A nanobody against a bacterial HdeA/HdeB family protein

The target, an HdeA/HdeB family protein, has this sequence: MKSKILTGLLLAAISLPAYTATVRMMGAGNVTCKEWTQLRTSMEYFSVGNWVLGFLSSTAWNTGKDILSAKKADTLFGAVDEFCSKETDQSIADAAVELADQLLDKASTQ

The starting nanobody, numbered sequentially along its chain, is: DVQLQASGGGSVQAGGSLRLSCVASQNIQSFLFLGWYRQVPGSQRERVALIAGGRIIYAGSVEGRFTISRDNAKNSIYLQMNNLKPEDSAVYYCRATSEDAYWGQGTQVTVSS

In silico complex, binder last:
């Protein structure tokens, strides 16, 4: 008697979405816009600002677009200030994403 | 070249719902950012929602009412718009961003009071 046949059940393949996971973010990206504005006033924003610069530098590297050409850090921090004035409950990471998206848009030949 | 086809706009009364769709001609997993913008005549386009990897950003004016999502298998991005208000009336554009930025042709949303 063929006992080997008992294990031959084929499991149905389930097609799952290729992208279902969130990824961890480390560092000052979770600082809130409210906190950023306070740090700007007290001149204690440099470590948080450097997180933004690192994000934008990585964006430039990954895309091959020189989106930071002729940009000064203070100008970029001013853009974060503008975002945070409108979105006080959001984070520096949110500001960095929008700023990167804007810089890539301006780098495109429209 | 990347083509984005937006659809799902229309007219609805205040408090109603609409679902916008955007189908890309290429694999949407290759983009850094995916999103929806809107434009009212005489104004610049404004961000409604963006997906950046595992992070989603909404404009404060739509948070809690709108939901952006994606379906990688269908190369599609969606915007579910609930509790619509007259101030949500605009042309809605989908967008995909990598080394270059690409825009859909837009779909009109009109919310009447």
């Amino acid at each position: 008697m063929k006992s080997k046949i008992l294990t031959g059940l084929l499991l149905a393949a389930i097609s799952l979405p290729a992208y279902t996971a969130t990824v961890r973010m480390m560092g000052a990206g979770n600082v809130t816009c409210k906190e950023w504005t306070q740090l700007r006033t007290s001149m204690e924003y440099f470590s948080v600002g450097n997180w933004v610069l690192g994000f934008l530098s990585s964006t430039a590297w990954n895309t091959g677009k020189d989106i930071l050409s002729a940009k000064k850090a203070d100008t970029l921090f001013g853009a974060v200030d503008e975002f945070c004035s409108k979105e006080t409950d959001q984070s520096i990471a949110d500001a960095a994403v929008e700023l990167a998206d804007q810089l890539l848009d301006k780098a495109s030949t429209q | 070249d990347v083509q984005l086809q937006a659809s799902g706009g229309g007219s609805v009364q205040a408090g109603g719902s609409l679902r916008l769709s955007c189908v890309a001609s290429q694999n949407i997993q290759s983009f850094l950012f995916l999103g929806w913008y809107r434009q009212v005549p005489g104004s610049q386009r404004e961000r409604v929602a963006l997906i950046a990897g595992g992070r989603i950003i909404y404009a404060g004016s739509v948070e809690g009412r709108f939901t952006i999502s994606r379906d990688n298998a269908k190369n599609s991005i969606y915007l579910q718009m609930n509790n619509l208000k007259p101030e949500d009336s605009a042309v809605y554009y989908c967008r995909a961003t990598s080394e270059d930025a690409y825009w859909g042709q837009g779909t009109q949303v009109t919310v009447s009071s």

All structures and binding changes here come from calculation, and none was checked by experiment.

The first round makes p.Gln29Asp in the nanobody's CDR1, and the variant is a better predicted binder. Neither side chain holds a steady contact with the target. Elsewhere, binder Phe33 gains packing on target Leu104 and binder Arg95 on target Asp101, so the benefit may be indirect. This variant becomes the parent.

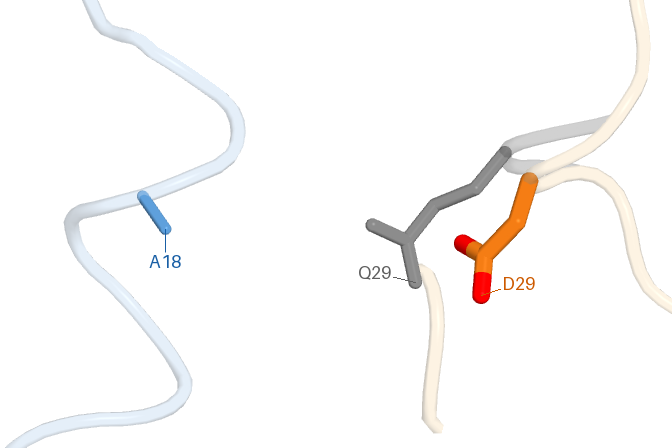
The p.Gln29Asp site near target Ala18, with the old side chain gray, the new one orange and the target's residues blue. Throughout, dashed lines are the polar contacts of just the one model drawn; the text goes by what most predictions agree on, which may be fewer bonds.

Round two combines p.Phe33Val in CDR1 with p.Arg95His and p.Glu99Asn in CDR3, and scores above the parent. Phe33 lay across target Val97, Ala100, Asp101 and Leu104, whereas valine reaches only Asp101. His95 gives up arginine's salt bridges to target Asp101 and Asp105 but hydrogen-bonds to Asp101. Asn99 still rests on target Lys65, adding a backbone hydrogen bond to it and contact with target Thr63. Binder Ile57 also picks up target Phe83. The gains may outweigh the lost charge pairs, though no single mutation can be credited. All three carry forward.

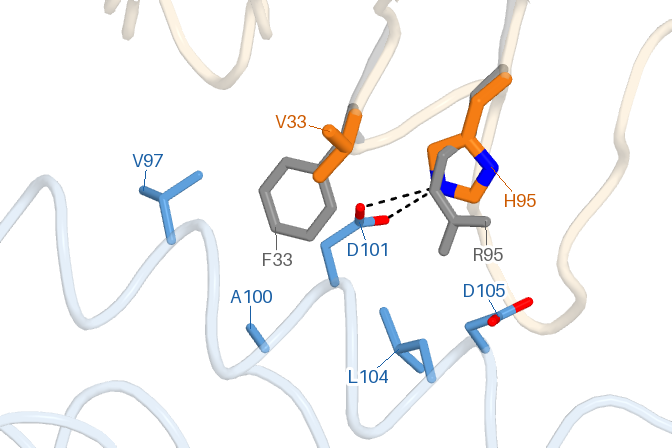
Mutations p.Arg95His and p.Phe33Val beside target Val97, Ala100, Asp101, Leu104 and Asp105.

Next comes p.Ala101Lys in CDR3, which is predicted to bind far more weakly. The alanine sits against target Asp105 while its backbone hydrogen-bonds to target Ser108. Lysine might seem a natural partner for the aspartate, yet the variant cannot be placed reliably on the target. The site probably lacks room for a long side chain, whatever its charge. Alanine stays.

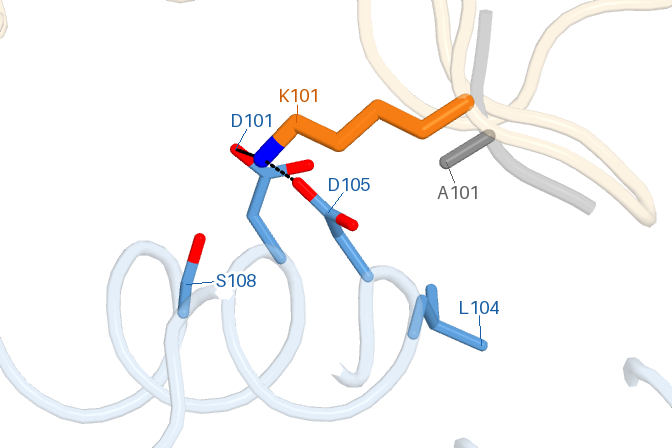
The p.Ala101Lys site with target Asp101, Leu104, Asp105 and Ser108.

In round four, p.Gly54Pro in CDR2 joins p.Thr97Asn and p.Tyr102Lys in CDR3, and the calculation strongly disfavors the set. Pro54 meets target Val23, and Asn97 keeps threonine's hydrogen bond to target Asp101 while adding one to its backbone and touching target Leu104. Lys102, however, loses the tyrosine's packing on target Gln110. That loss, or proline's restriction of the loop backbone, could be responsible. The parent is unchanged.

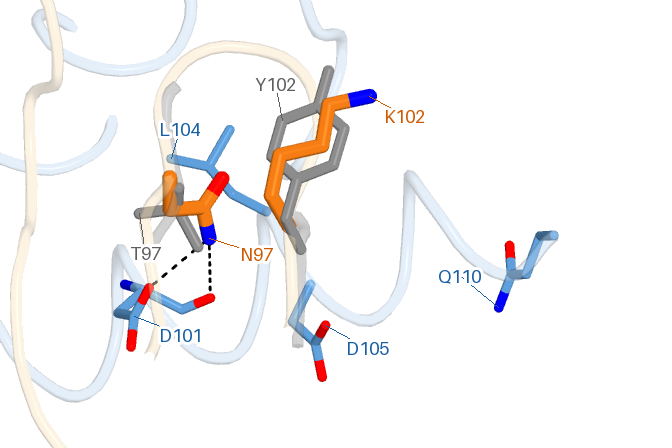
Mutations p.Thr97Asn and p.Tyr102Lys with target Asp101, Leu104, Asp105 and Gln110.

Round five tries p.Val33Met, p.Thr97Val and p.Asn99Gln, giving a poorer predicted binder. Met33 extends to target Ala100. Val97 in the binder touches target Leu104 but lacks the hydroxyl that bonded to target Asp101, and Gln99 keeps target Thr63 while letting go of Lys65. Trading hydrogen bonds for nonpolar contact seems a bad exchange beside a carboxylate, and the set is dropped.

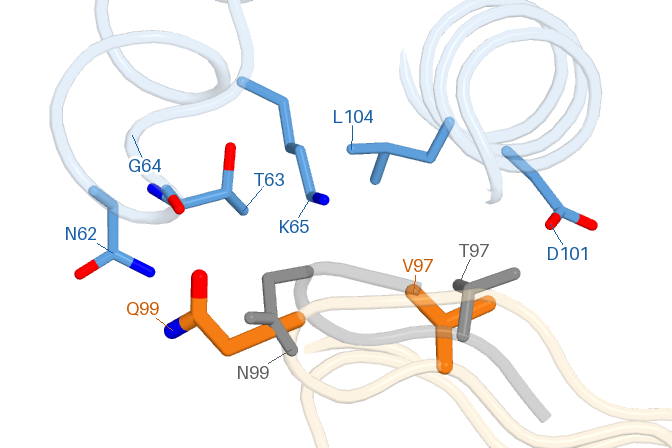
Mutations p.Asn99Gln and p.Thr97Val near target Thr63, Lys65, Asp101 and Leu104.

With p.Val33Phe and the CDR3 mutation p.Asp100Gly, round six scores about level with the parent. The restored ring again covers target Val97, Ala100, Asp101 and Leu104. Glycine, meanwhile, forfeits the aspartate's hydrogen bonds to target Ser108 and Thr109 and its contact with Gln110. The effects may cancel, or both may be small. Neither mutation is kept.

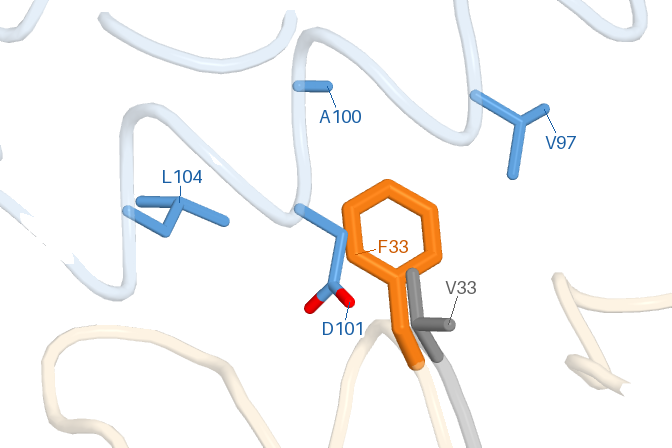
The p.Val33Phe site against target Val97, Ala100, Asp101 and Leu104.

Round seven brings p.Ile57Arg in CDR2 together with p.Thr97Ser and p.Ala101Gly, and the variant is expected to be a much weaker binder. No dependable binding mode emerges. In the parent, Ile57 lies on target Phe83, Asp94 and Val97, a partly hydrophobic patch that plausibly suits a compact branched side chain better than a long charged one. The other mutations trim residues that contact target Asp101 and Asp105, so they may share the blame. The parent stands.

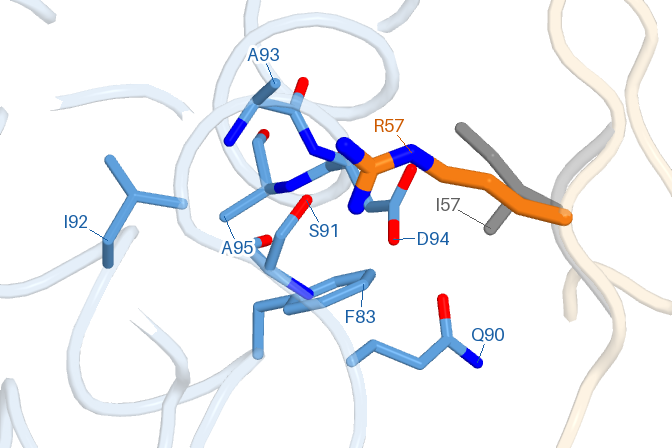
Mutation p.Ile57Arg, overlaid on the parent's pose, near target Phe83, Gln90, Ala93 and Asp94.

Round eight pairs p.Leu32Thr in CDR1 with p.Arg55Ile in CDR2 and falls far below the parent, again without a well-defined complex. Leu32 only grazes the target, but Arg55 forms a salt bridge with target Asp94 and a hydrogen bond to target Ser91. Isoleucine can supply neither, which makes it the likelier culprit, although the mutations are not tested apart. Both are discarded.

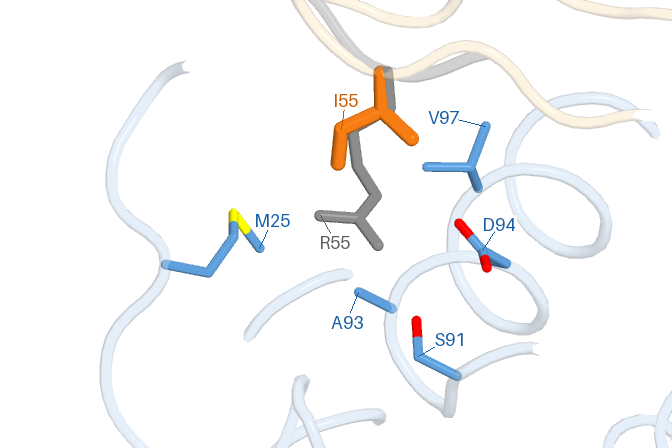
Mutation p.Arg55Ile, overlaid on the parent's pose, with target Met25, Ser91, Ala93, Asp94 and Val97.

The ninth round, p.Tyr58Thr in CDR2 plus p.Ala101Gly, is predicted to bind more weakly. The backbone hydrogen bonds survive, from binder position 58 to target Gln90 and from 101 to target Ser108. What disappears is the alanine methyl against target Asp105, along with binder Ala52's contact with target Val97. Taken with the lysine result, this suggests that alanine is about the right size at 101. The parent is retained.

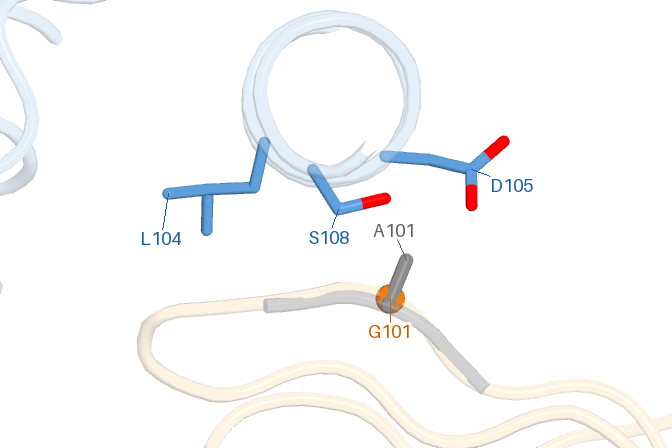
The p.Ala101Gly site beside target Leu104, Asp105 and Ser108.

Round ten introduces p.Arg55Asn, p.Ile56Leu and p.Thr97Tyr, and yields a far poorer predicted binder whose placement is uncertain. Asparagine is polar, but it cannot replace arginine's charge pairing with target Asp94. Tyrosine puts a large ring where a small hydroxyl side chain served target Asp101. Either could matter more than the change at Ile56, which merely brushes target Thr20. None is adopted.

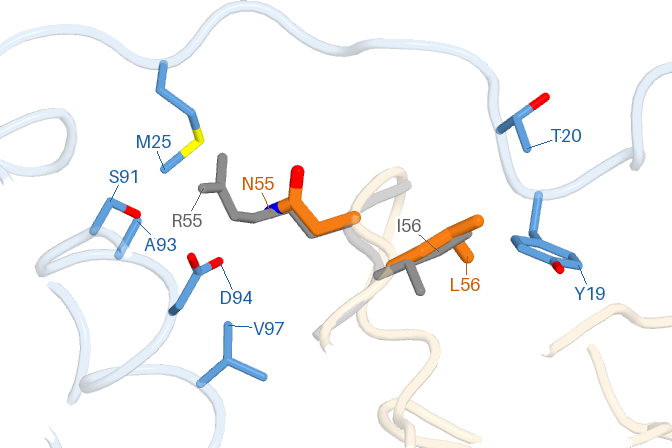
Mutations p.Arg55Asn and p.Ile56Leu, overlaid on the parent's pose, near target Thr20, Met25, Ser91 and Asp94.

In round eleven, p.Leu34Met in CDR1, p.Gly53Arg in CDR2 and p.Ser98Asn in CDR3 are together favored by the calculation. Position 34 has no stable target contact before or after. Arg53 skims target Ala21 and Thr22 as well as the Val23 that glycine grazed, and Asn98, like serine, sits loosely by target Thr63 and Leu104. Binder His95 gains packing on target Asp105, while binder Ala52 loses target Val97 and binder Asn99 loses its backbone bond to target Lys65. These contacts do not explain the improvement. The variant is the new parent.

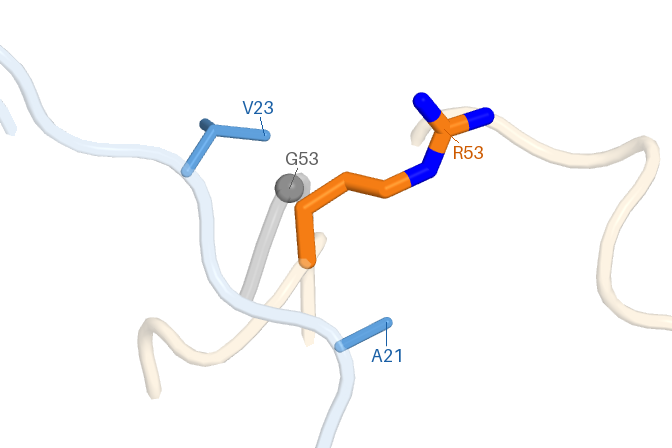
The p.Gly53Arg site near target Ala21 and Val23.

Round twelve alters a stretch of CDR2 with p.Ile57Phe, p.Tyr58Val and p.Ala59Ser, and scores far below this parent. Phe57 keeps target Phe83 and Asp94 and reaches Glu87 and Gln90, but loses Val97. The backbone of Val58 bonds to target Gln90, and Ser59 bonds to target Glu87. Despite these additions, the ring may fit the helical surface less well than isoleucine does. The set is rejected.

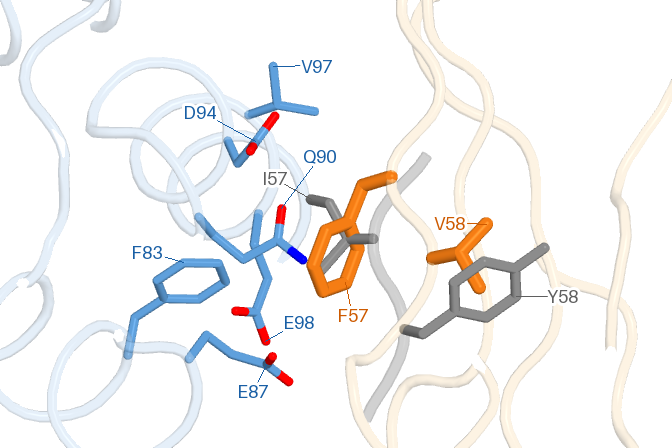
Mutations p.Ile57Phe and p.Tyr58Val among target Phe83, Glu87, Gln90, Asp94, Val97 and Glu98.

Round thirteen tests p.Ile57Phe with p.Gly54Ser, and predicted binding is much weaker. This time the complex has no convincing arrangement. The result again points toward isoleucine for the patch around target Phe83 and Val97, but Gly54, which lies lightly against target Thr20 to Thr22, may also be needed for the loop's shape. The parent holds.

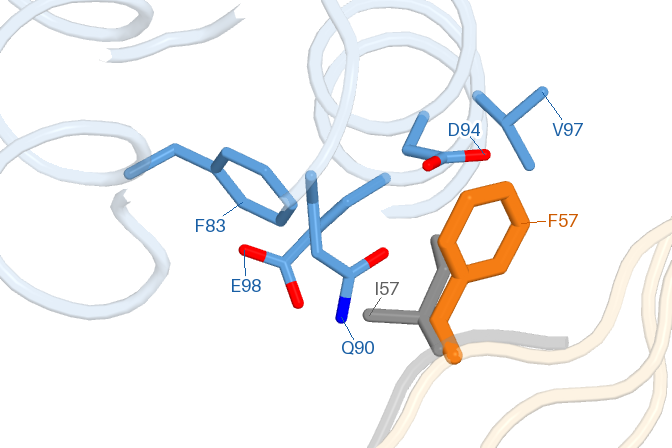
Mutation p.Ile57Phe, overlaid on the parent's pose, with target Phe83, Gln90, Asp94, Val97 and Glu98.

The calculation heavily disfavors round fourteen, made of p.Leu32Ile, p.Leu50Pro and p.Tyr58His, and finds no reliable placement for it. Leu32 and Tyr58 are only marginal contacts in the parent, whereas Leu50, at the start of CDR2, rests on target Glu98. Proline would shorten that side chain and remove a backbone hydrogen-bond donor, possibly disturbing the nanobody itself. Nothing carries forward.

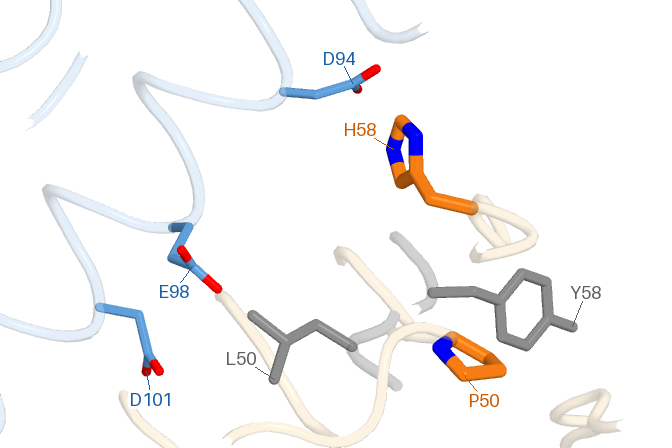
Mutations p.Tyr58His and p.Leu50Pro, overlaid on the parent's pose, near target Asp94, Glu98 and Asp101.

Round fifteen makes p.Tyr58Glu and p.Asp100Glu, and the variant is expected to be a stronger binder. In this parent, Asp100 only rests on target Ser108. The longer glutamate forms a salt bridge with target Lys65, hydrogen-bonds to target Ser108 and Thr109, and lies against Gln110, so its extra reach plausibly lets it link two target loops. Glu58 makes a backbone hydrogen bond to target Gln90, which tyrosine only grazed in this parent. The contributions cannot be separated, and both mutations enter the parent.

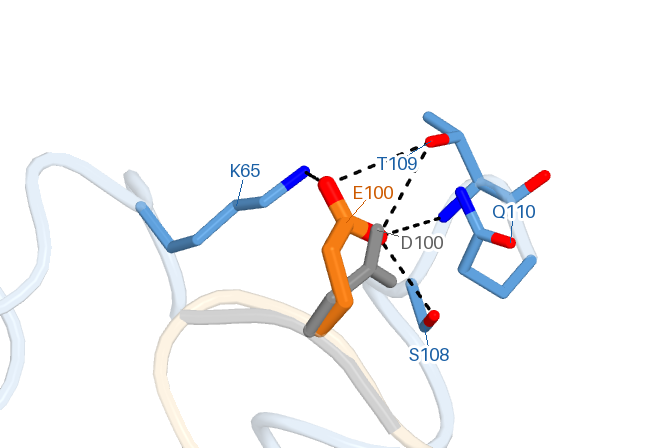
The p.Asp100Glu site with target Lys65, Ser108, Thr109 and Gln110.

Round sixteen combines p.Leu50Ile, p.Gly54Tyr and p.Ala101Gly, and is a far poorer predicted binder with no settled position on the target. It reshapes the side chain on target Glu98, adds bulk near target Thr22 and removes the methyl against target Asp105. Any of these could contribute, and the parent is kept.

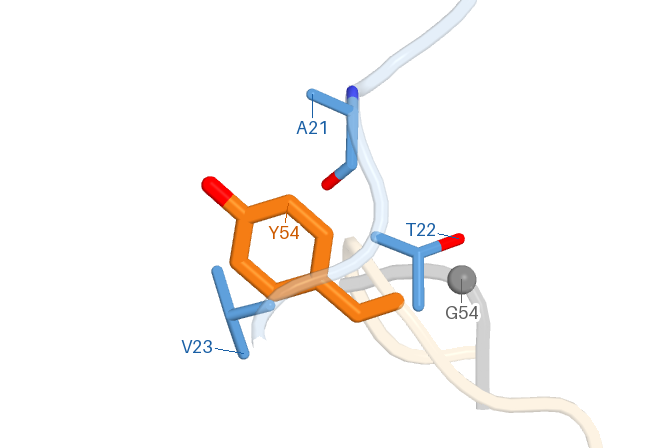
Mutation p.Gly54Tyr, overlaid on the parent's pose, beside target Ala21, Thr22 and Val23.

The best design is therefore the one from round fifteen, which has a confidently modelled interface and is predicted to bind far more tightly than the start. It carries p.Gln29Asp, p.Phe33Val, p.Leu34Met, p.Gly53Arg, p.Tyr58Glu, p.Arg95His, p.Ser98Asn, p.Glu99Asn and p.Asp100Glu.

Its sequence is: DVQLQASGGGSVQAGGSLRLSCVASQNIDSFLVMGWYRQVPGSQRERVALIARGRIIEAGSVEGRFTISRDNAKNSIYLQMNNLKPEDSAVYYCHATNNEAYWGQGTQVTVSS

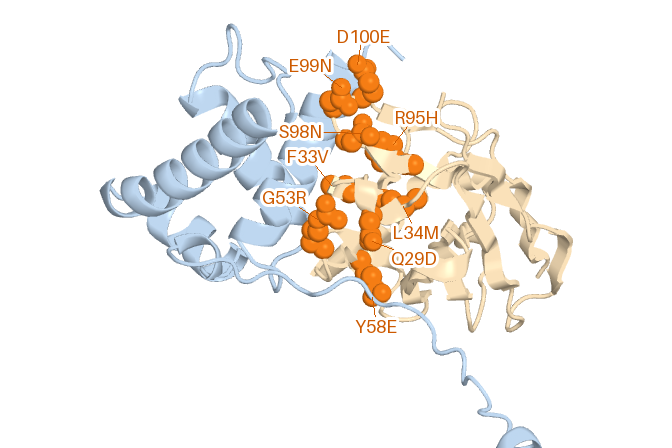
The final complex, with the target pale blue, the binder pale orange and the side chains that differ from the start as orange spheres.

The predictions favor a binder that meets the target's acidic helical face with well-placed donors and charges. Binder Tyr37, His95 and Thr97 hydrogen-bond to target Asp101, and binder Trp103 to target Asp105. Binder Arg55 pairs with target Asp94, and framework Arg47 with target Glu87 and Glu98, although the framework contacts were never varied. Shape matters too: the favored binder has isoleucine at 57 on target Phe83 and Val97, leucine at 50 on target Glu98, and alanine at 101 against target Asp105. Toward target Lys65 and the tail from Ser108 to Gln110, it offers Asn99, Glu100 and Tyr102.

The clearest thing to avoid is lysine at binder position 101, even with an aspartate nearby. Variants that replace binder Leu50, Gly54, Arg55, Ile57 or Thr97, or put glycine at 101, are also disfavored, though always in combination with other mutations. Extra contacts alone do not guarantee tighter predicted binding on this target.